The target is a DUF1330 domain-containing protein from Alphaproteobacteria.

Target sequence: MAAYLVARAHLTDMAKFQHYAENVPEVMKKYGGKPIARDPEKITLEGDEQPGLVAVFEFPDRDAVVAFYNDPAYQVLKASREGAGTLHLVAVSGV

Starting nanobody, numbered sequentially along the chain: QVQLQESGGGLVQAGGSLRLSCAASGNTRSIYVIGWYRQAPGKEREFVAAINTEGITSYADSVKGRFTISRDNAKNTVYLQMNSLKPEDTAVYYCASLFGEYWGQGTQVTVSS

In silico complex, binder last:
Amino acid sequence: MAAYLVARAHLTDMAKFQHYAENVPEVMKKYGGKPIARDPEKITLEGDEQPGLVAVFEFPDRDAVVAFYNDPAYQVLKASREGAGTLHLVAVSGV
Amino acid sequence: QVQLQESGGGLVQAGGSLRLSCAASGNTRSIYVIGWYRQAPGKEREFVAAINTEGITSYADSVKGRFTISRDNAKNTVYLQMNSLKPEDTAVYYCASLFGEYWGQGTQVTVSS
């Protein structure tokens, strides 16, 4: 049963995001993750408008999302983006 | 797919100006950030400037105050205005999406002293 990493990102210092952006895809592929949606021009259907983009990544299962997040290589990359903006990451199982 | 195409490079004397363009075509709604990068012979590629869909900009310290990035959403084009050019700015300039999924072919900028 597939699972999803749902990310919201509002970047304010893109220079600080470069190393993370360049290297995260390789770590994500290790766990079978792939992008399935990215939309900076998202439509707010209800509730307050949120800045930035929403991205959705599909993984084989939720354990794979958590394993990706806890990978030491990912955690180093996460530290490298400190100050680049605000990011919100959640993992959810599919139905 | 998205295609990125740079234009506007060339030869200019030190102190001069150039404006680079990065035209995006295809499914451009998937691109949150477009950036400019440059690579001189024998050196690593370096970040120059970036702009997101909200108009927020970032610059490398080496170009602050001399380069200005802007975008024209109607034309799906990002511009890099380069003023007060120095010989050290000589490089191939690339535009690319933030995650490195899409890269242009590059345009040569040569600044003579």
């Amino acid at each position: 049963m597939a699972a999803y990493l749902v990310a919201r990102a509002h970047l304010t210092d893109m220079a600080k995001f470069q190393h993370y952006a360049e290297n995260v895809p390789e770590v994500m592929k290790k766990y079978g993750g792939k992008p399935i949606a990215r939309d900076p021009e998202k439509i707010t259907l209800e509730g307050d408008e949120q800045p930035g983009l929403v991205a959705v990544f599909e993984f084989p299962d939720r354990d794979a999302v958590v394993a990706f997040y806890n990978d030491p290589a990912y955690q180093v990359l996460k530290a490298s983006r400190e100050g680049a903006g605000t990011l919100h990451l959640v993992a959810v199982s599919g139905v | 797919q998205v295609q990125l195409q740079e234009s506007g490079g060339g030869l200019v004397q030190a102190g001069g100006s150039l404006r680079l363009s990065c035209a995006a075509s295809g499914n451009t709604r998937s691109i949150y950030v477009i950036g400019w990068y440059r690579q001189a012979p024998g050196k690593e590629r370096e970040f120059v400037a970036a702009i997101n869909t909200e108009g927020i900009t970032s610059y490398a310290d080496s170009v602050k105050g001399r380069f200005t990035i802007s975008r024209d959403n109607a034309k799906n084009t990002v511009y890099l205005q380069m003023n007060s050019l120095k010989p050290e700015d000589t490089a191939v300039y690339y535009c690319a999406s933030l995650f490195g999924e899409y890269w242009g072919q590059g345009t040569q900028v040569t600044v003579s002293s």

All structures and binding outcomes here are computed predictions, with nothing measured in the lab.

The first mutant pairs Ser30 to Gly in CDR1 with Glu101 to Leu in CDR3, and in a word, its predicted effect is neutral. Position 30 only grazes the target either way. Leu101 gives up a salt bridge to target Arg38 while nearby CDR3 packing rearranges, so that bridge seems dispensable in this setting. The starting design remains the reference.

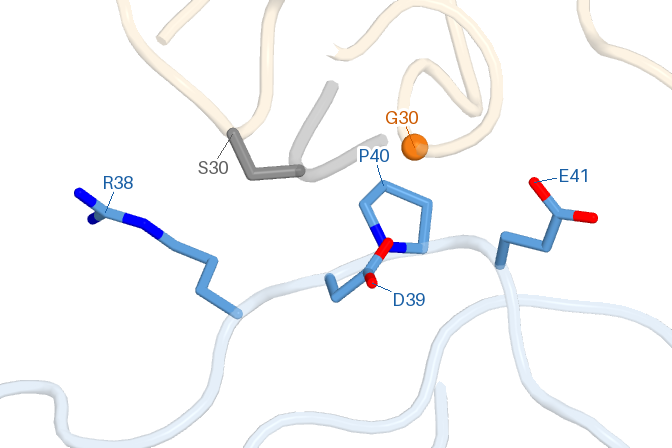
Ser30 to Gly near target Arg38, Asp39, Pro40 and Glu41, with the old side chain gray, the new one orange and target residues blue. Throughout, dashed lines are the polar contacts of just the one model drawn; the discussion ignores those that don't recur across predictions.

Were the binder to take on Ser58 to Tyr in CDR2 and Phe99 to Gln in CDR3, the predicted result would be a large loss of binding. In the reference, Ser58 touches target Met14 and hydrogen-bonds to its backbone, while Phe99 lies against target Phe17, Ala21 and Arg38. The mutant has no reliable placement, but added bulk at one site and added polarity at the other could both hurt.

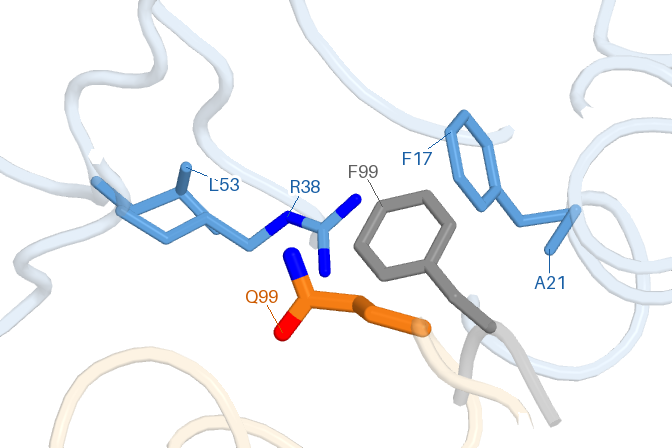
Phe99 to Gln, laid onto the reference pose, with target Phe17, Ala21, Arg38 and Leu53.

After Ser58 to Tyr alone, modelled binding deteriorates. The pose is again uncertain. Serine puts its hydroxyl close to the target backbone, and a tyrosine ring probably cannot fit the same space. The loss is smaller than in the pair, suggesting that Gln99 adds its own cost there.

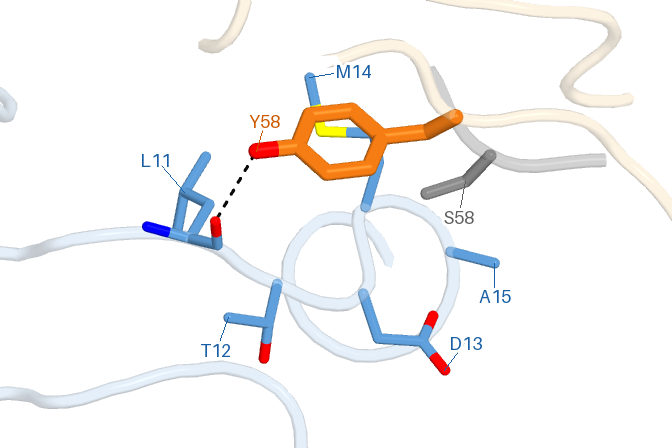
Ser58 to Tyr beside target residues Leu11 through Ala15.

When Arg29 to Phe in CDR1 and Ser58 to Lys go into the binder, predicted affinity falls sharply. Phenylalanine cannot reproduce Arg29's salt bridges to target Asp39 and Glu41, and lysine is a long, charged substitute for the serine at target Met14. No dependable pose emerges, and either edit could be responsible.

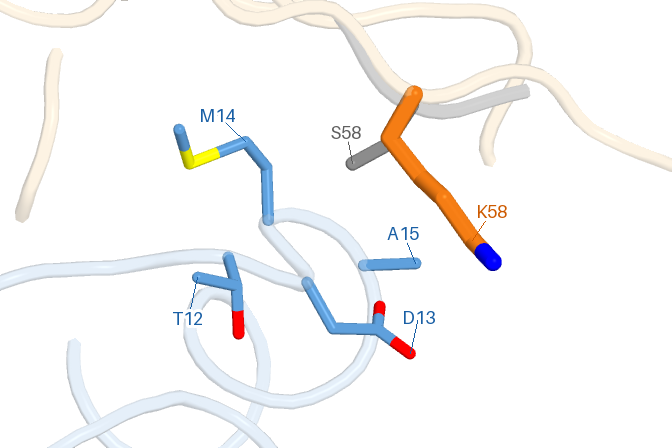
Ser58 to Lys beside target Thr12, Asp13, Met14 and Ala15.

For the mutant with Ser30 to Thr and Glu101 to Asp, expected affinity increases. Thr30 brushes target Arg38 and Pro40 as serine does, and Asp101 keeps the salt bridge to target Arg38. A shorter acid may hold that bridge with less flexibility, but the unchanged contacts single out neither edit. Both are carried into the new reference.

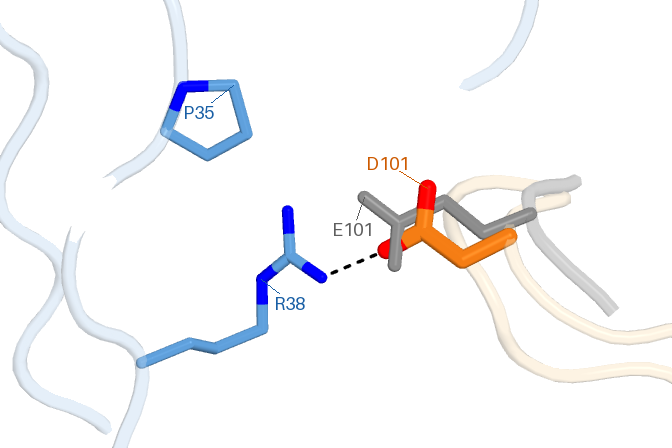
Glu101 to Asp with target Pro35 and Arg38.

Summed up in a word, the prediction for Phe99 to Tyr is worse. The ring still meets target Ala21 and Arg38, but trades target Phe17 for Leu53. The added hydroxyl may sit poorly on this largely nonpolar patch and nudge the ring aside.

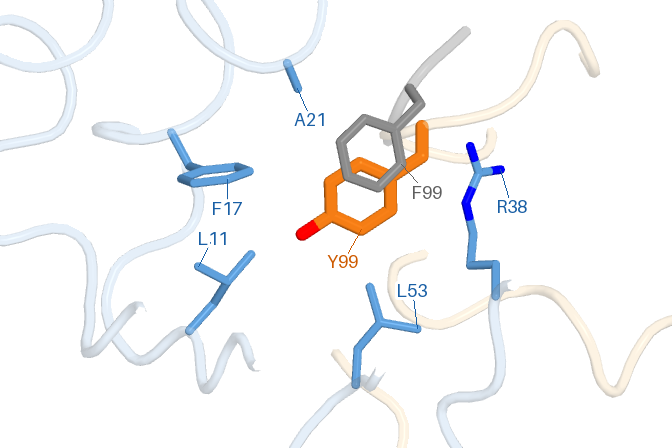
Phe99 to Tyr among target Leu11, Phe17, Ala21, Arg38 and Leu53.

With Tyr59 to Glu in CDR2 and Gly100 to Leu in CDR3, the computed result is an improvement in binding. Neither position touches the target consistently before or after, so contacts do not explain the gain. Replacing glycine could stiffen CDR3, though Glu59 may equally contribute. This mutant becomes the reference.

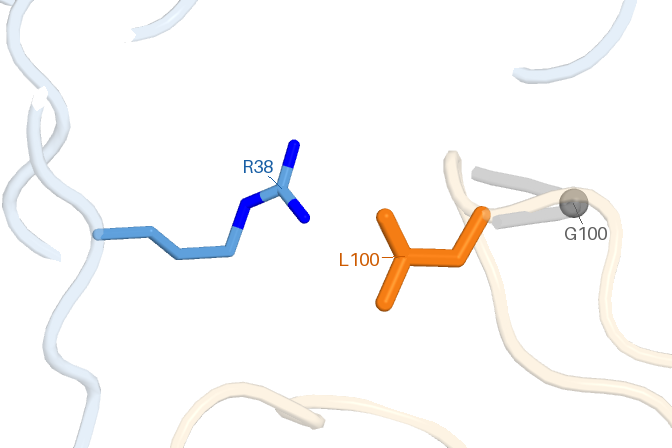
Gly100 to Leu with target Arg38.

Predicted binding after Leu100 to Val deteriorates. Valine reaches target Glu22, whereas leucine has no lasting contact, so touching more of the target is not necessarily a benefit. Valine branches close to the backbone and may favor a less suitable loop shape.

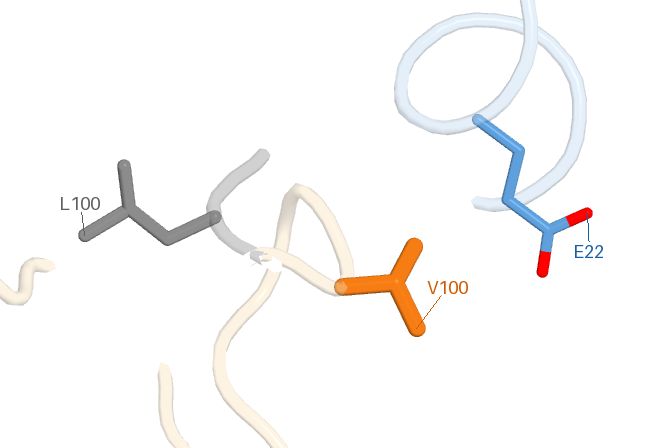
Leu100 to Val near target Glu22, with the reference binder laid onto the mutant's pose.

Put Asn52 to Leu in CDR2 together with Leu100 to Gly, and modelled affinity drops steeply. Asn52 touches target Met14 and hydrogen-bonds to the backbone of target Leu11, a bond that leucine's side chain cannot make. The mutant has no trustworthy pose, and because it also reverses an edit from an earlier gain, the loss cannot be assigned to position 52 alone.

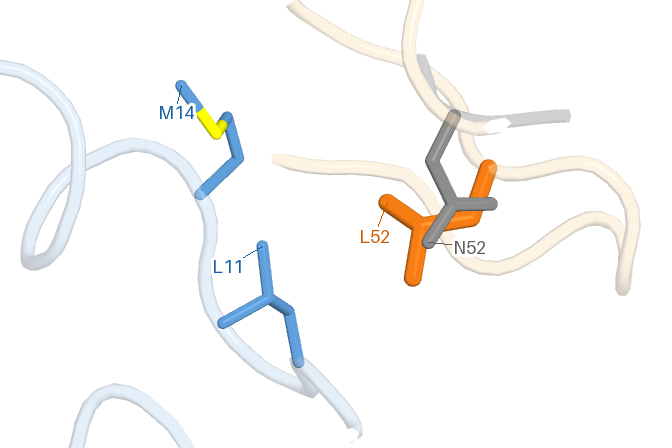
Asn52 to Leu beside target Leu11 and Met14.

The mutant combining Tyr32 to Val in CDR1 with Phe99 to Ser has lower predicted affinity. Tyr32 hydrogen-bonds to the backbone of target Leu11 and rests against that residue, Pro40, Gly52 and Leu53. Valine keeps target Pro40 and Leu53 and gains a backbone-to-backbone hydrogen bond with Pro40, while Ser99 retains only target Arg38. The binder shifts and its Val33 leaves target Met14. Two small side chains probably cannot fill the space left by the rings.

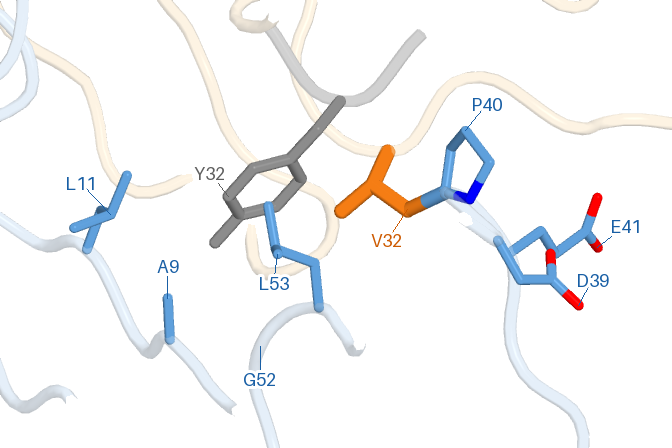
Tyr32 to Val with target Ala9, Leu11, Asp39 through Glu41, Gly52 and Leu53.

For Val33 to Lys in CDR1, the predicted verdict is much worse. Valine makes a compact hydrophobic contact with target Met14. The mutant cannot be placed with confidence, plausibly because lysine brings both length and charge into a nonpolar spot.

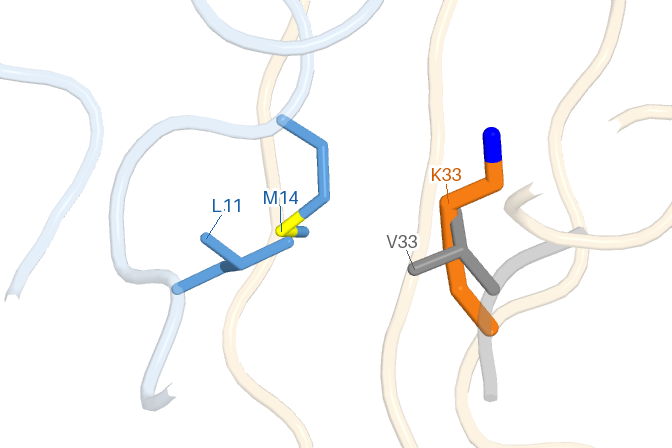
Val33 to Lys beside target Leu11 and Met14.

Were the binder to adopt Phe99 to Leu, the expected result would be essentially no change in binding. Leucine keeps only target Ala21 from the ring's contacts, and the binder's Leu98 loses touch with that alanine. The contacts do not explain this tolerance, though alongside the tyrosine result it suggests that nonpolar character matters more than aromaticity. The reference keeps Phe99.

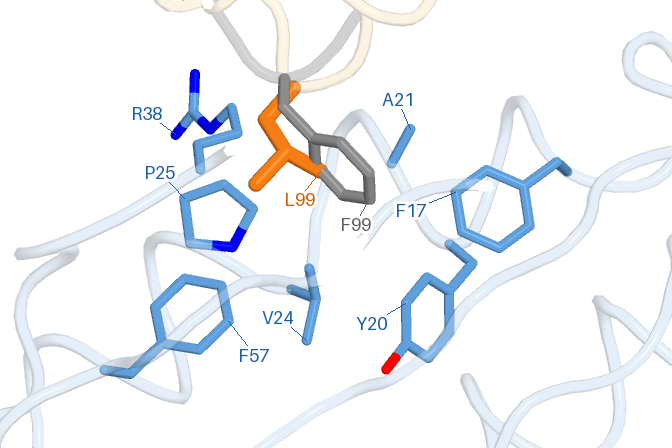
Phe99 to Leu with target Phe17, Tyr20, Ala21, Val24, Pro25, Arg38 and Phe57.

After Val33 to Phe plus Thr53 to Tyr in CDR2, computed binding deteriorates badly. Phe33 adds target Leu11 to its Met14 contact, and Tyr53 extends from target Pro40 to Glu41, with which it forms a hydrogen bond. Meanwhile, the binder's Leu98 loses target Ala21. One or both rings may be too bulky to let the rest of the interface settle.

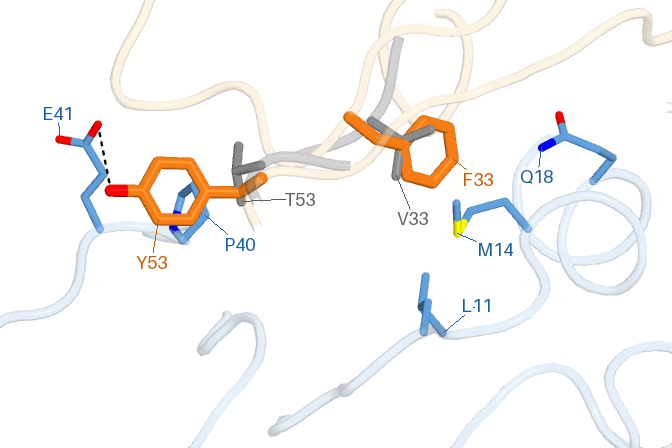
Val33 to Phe and Thr53 to Tyr with target Leu11, Met14, Gln18, Pro40 and Glu41.

When Leu98 to Ile goes into CDR3, predicted affinity rises. The side chain keeps target Phe17 and exchanges Ala21 for Met14, so isoleucine's branching may fit this hydrophobic helix face better. Binder Ile31 picks up target Pro40, and binder Phe99 reaches target Leu53. The gain comes despite CDR2 losing contacts, from Asn52 to target Met14, Thr53 to target Pro40 and Glu54 to the target Gly52 backbone. Ile98 joins the reference.

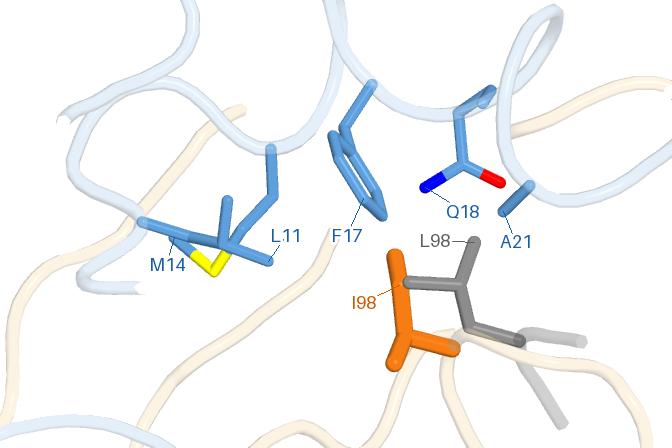
Leu98 to Ile with target Leu11, Met14, Phe17, Gln18 and Ala21.

The mutant with Thr30 to Gln and Ser58 to Asn shows a large decrease in modelled affinity. Position 30 stays peripheral. Asn58 preserves serine's interactions with target Met14, adds a hydrogen bond to the target Thr12 backbone and touches target Asp13. However, binder Ile31, Phe47 and Ile98 lose target Pro40, Gln18 and Phe17, respectively. Even asparagine may be large enough to displace the binder, although Gln30 cannot be excluded as the cause.

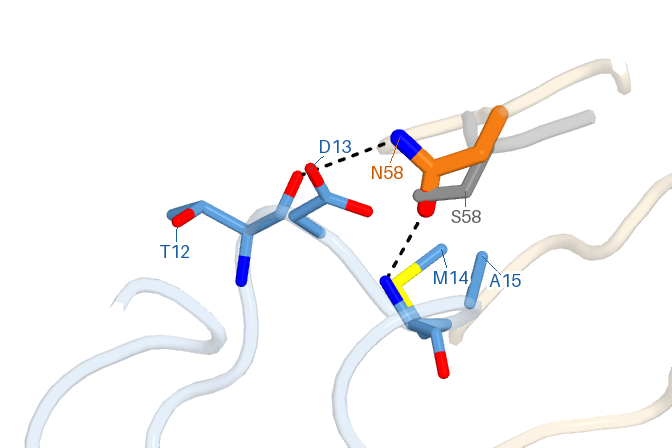
Ser58 to Asn beside target Thr12, Asp13, Met14 and Ala15.

In brief, the prediction for Arg29 to His with Ile31 to Trp, both in CDR1, is far worse. By now Arg29 only skims target Glu41, as does histidine, and tryptophan meets target Pro40 just as isoleucine does. The contacts leave the loss unexplained, though lost positive charge or added bulk could contribute.

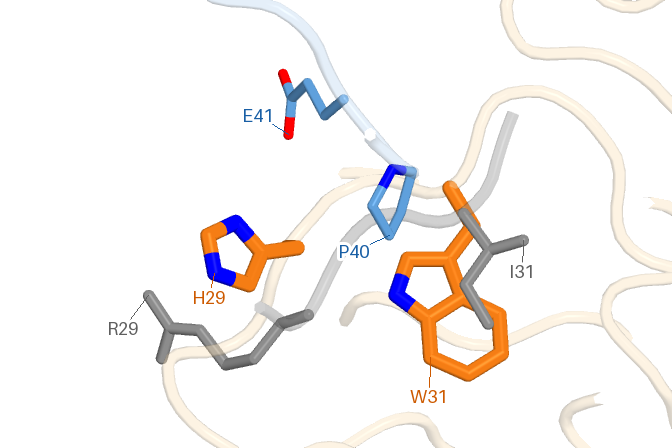
Arg29 to His and Ile31 to Trp near target Pro40 and Glu41.

Taking on Ile51 to Leu and Asn52 to Ile in CDR2 brings a large predicted loss of binding. Position 51 loses its faint contact with target Met14. Ile52 lies against target Leu11, Thr12 and Met14 but forfeits the hydrogen bond to the Leu11 backbone, and the binder's Tyr32 loses its hold on that residue too. New framework hydrogen bonds to target Gln18 do not compensate. As with Leu52, the result suggests a need for a polar side chain here, though neither edit is tested alone.

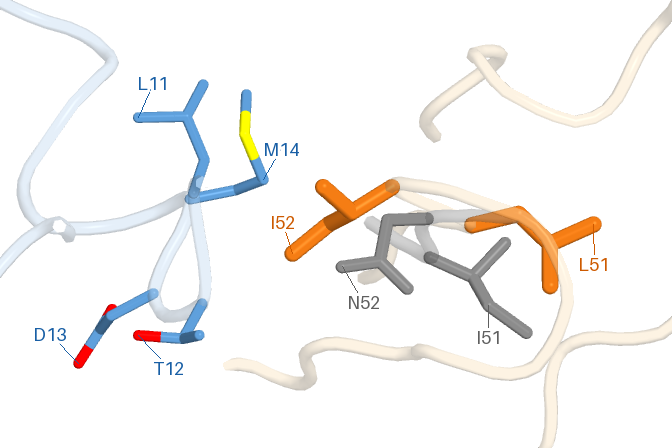
Asn52 to Ile and Ile51 to Leu beside target residues Leu11 through Met14.

Expected binding after Tyr32 to Trp and Ser58 to Leu deteriorates severely. Both edits enlarge side chains that hydrogen-bond to the target backbone, at Leu11 and Met14 respectively, and both remove a hydroxyl. Crowding and lost bonds are plausible causes, but the pose is too uncertain to tell.

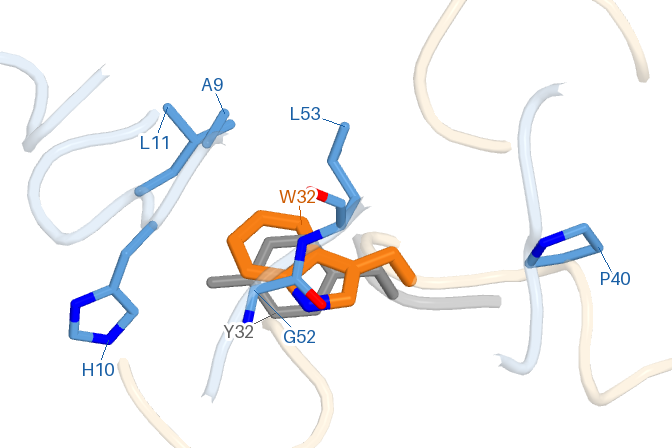
Tyr32 to Trp, laid onto the reference pose, with target Ala9, His10, Leu11, Pro40, Gly52 and Leu53.

With Tyr32 to Asn and Thr57 to Val in the binder, predicted affinity falls a long way. Position 57, in CDR2, hardly meets target Met14 in either form. Asn32 keeps target Leu53 and hydrogen-bonds to the target Gly52 backbone, but no longer reaches target Leu11, which the binder's Ile98 now touches. Losing tyrosine's reach is the likelier cause, although the edits are not separated.

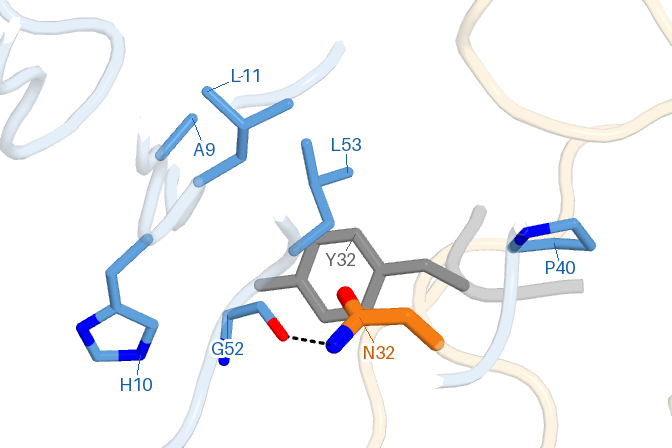
Tyr32 to Asn with target Ala9, His10, Leu11, Pro40, Gly52 and Leu53.

The best design overall carries Ser30 to Thr, Tyr59 to Glu, Leu98 to Ile, Gly100 to Leu and Glu101 to Asp. It is predicted to bind far better than the starting nanobody, with moderate confidence in its modelled interface.

Final sequence: QVQLQESGGGLVQAGGSLRLSCAASGNTRTIYVIGWYRQAPGKEREFVAAINTEGITSEADSVKGRFTISRDNAKNTVYLQMNSLKPEDTAVYYCASIFLDYWGQGTQVTVSS

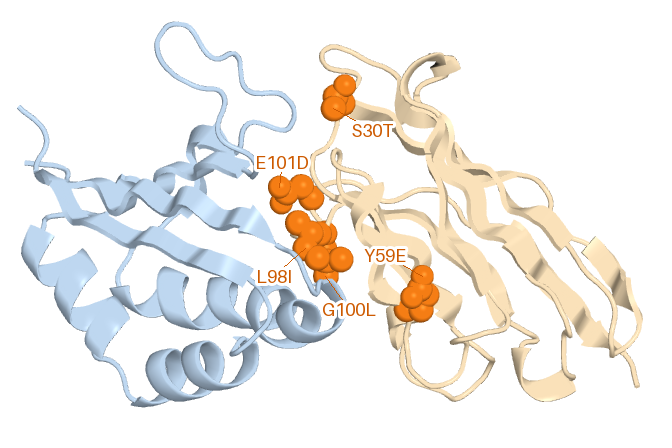
The final complex, with the target pale blue, the binder pale orange and side chains that differ from the start as orange spheres.

The predictions favor a binder that combines hydrogen bonds to the target's Leu11 to Met14 backbone with closely fitted hydrophobic packing on Met14, Phe17 and Ala21. On the binder, Tyr32, Asn52 and the small Ser58 supply those bonds, and every mutant that replaces one fares worse, although only Ser58 is changed alone. The packing favors compact Val33 and Ala50, isoleucine over leucine at 98, and phenylalanine or leucine at 99. Leucine is preferred to valine at 100, despite making no steady contact.

Around this core, binder Asp101 pairs with target Arg38, though an acid there appears optional. Binder Tyr37 and Phe47 meet target Gln18, and Glu54 hydrogen-bonds to target His10, but those positions remain untested. The predictions argue against lysine at 33, extra bulk at 58 and a hydroxyl on the ring at 99. Less certainly, they disfavor nonpolar replacements at 52 and large rings at 31, 33 or 53. Additional contacts alone are a poor guide, since several mutants gain them while losing predicted affinity.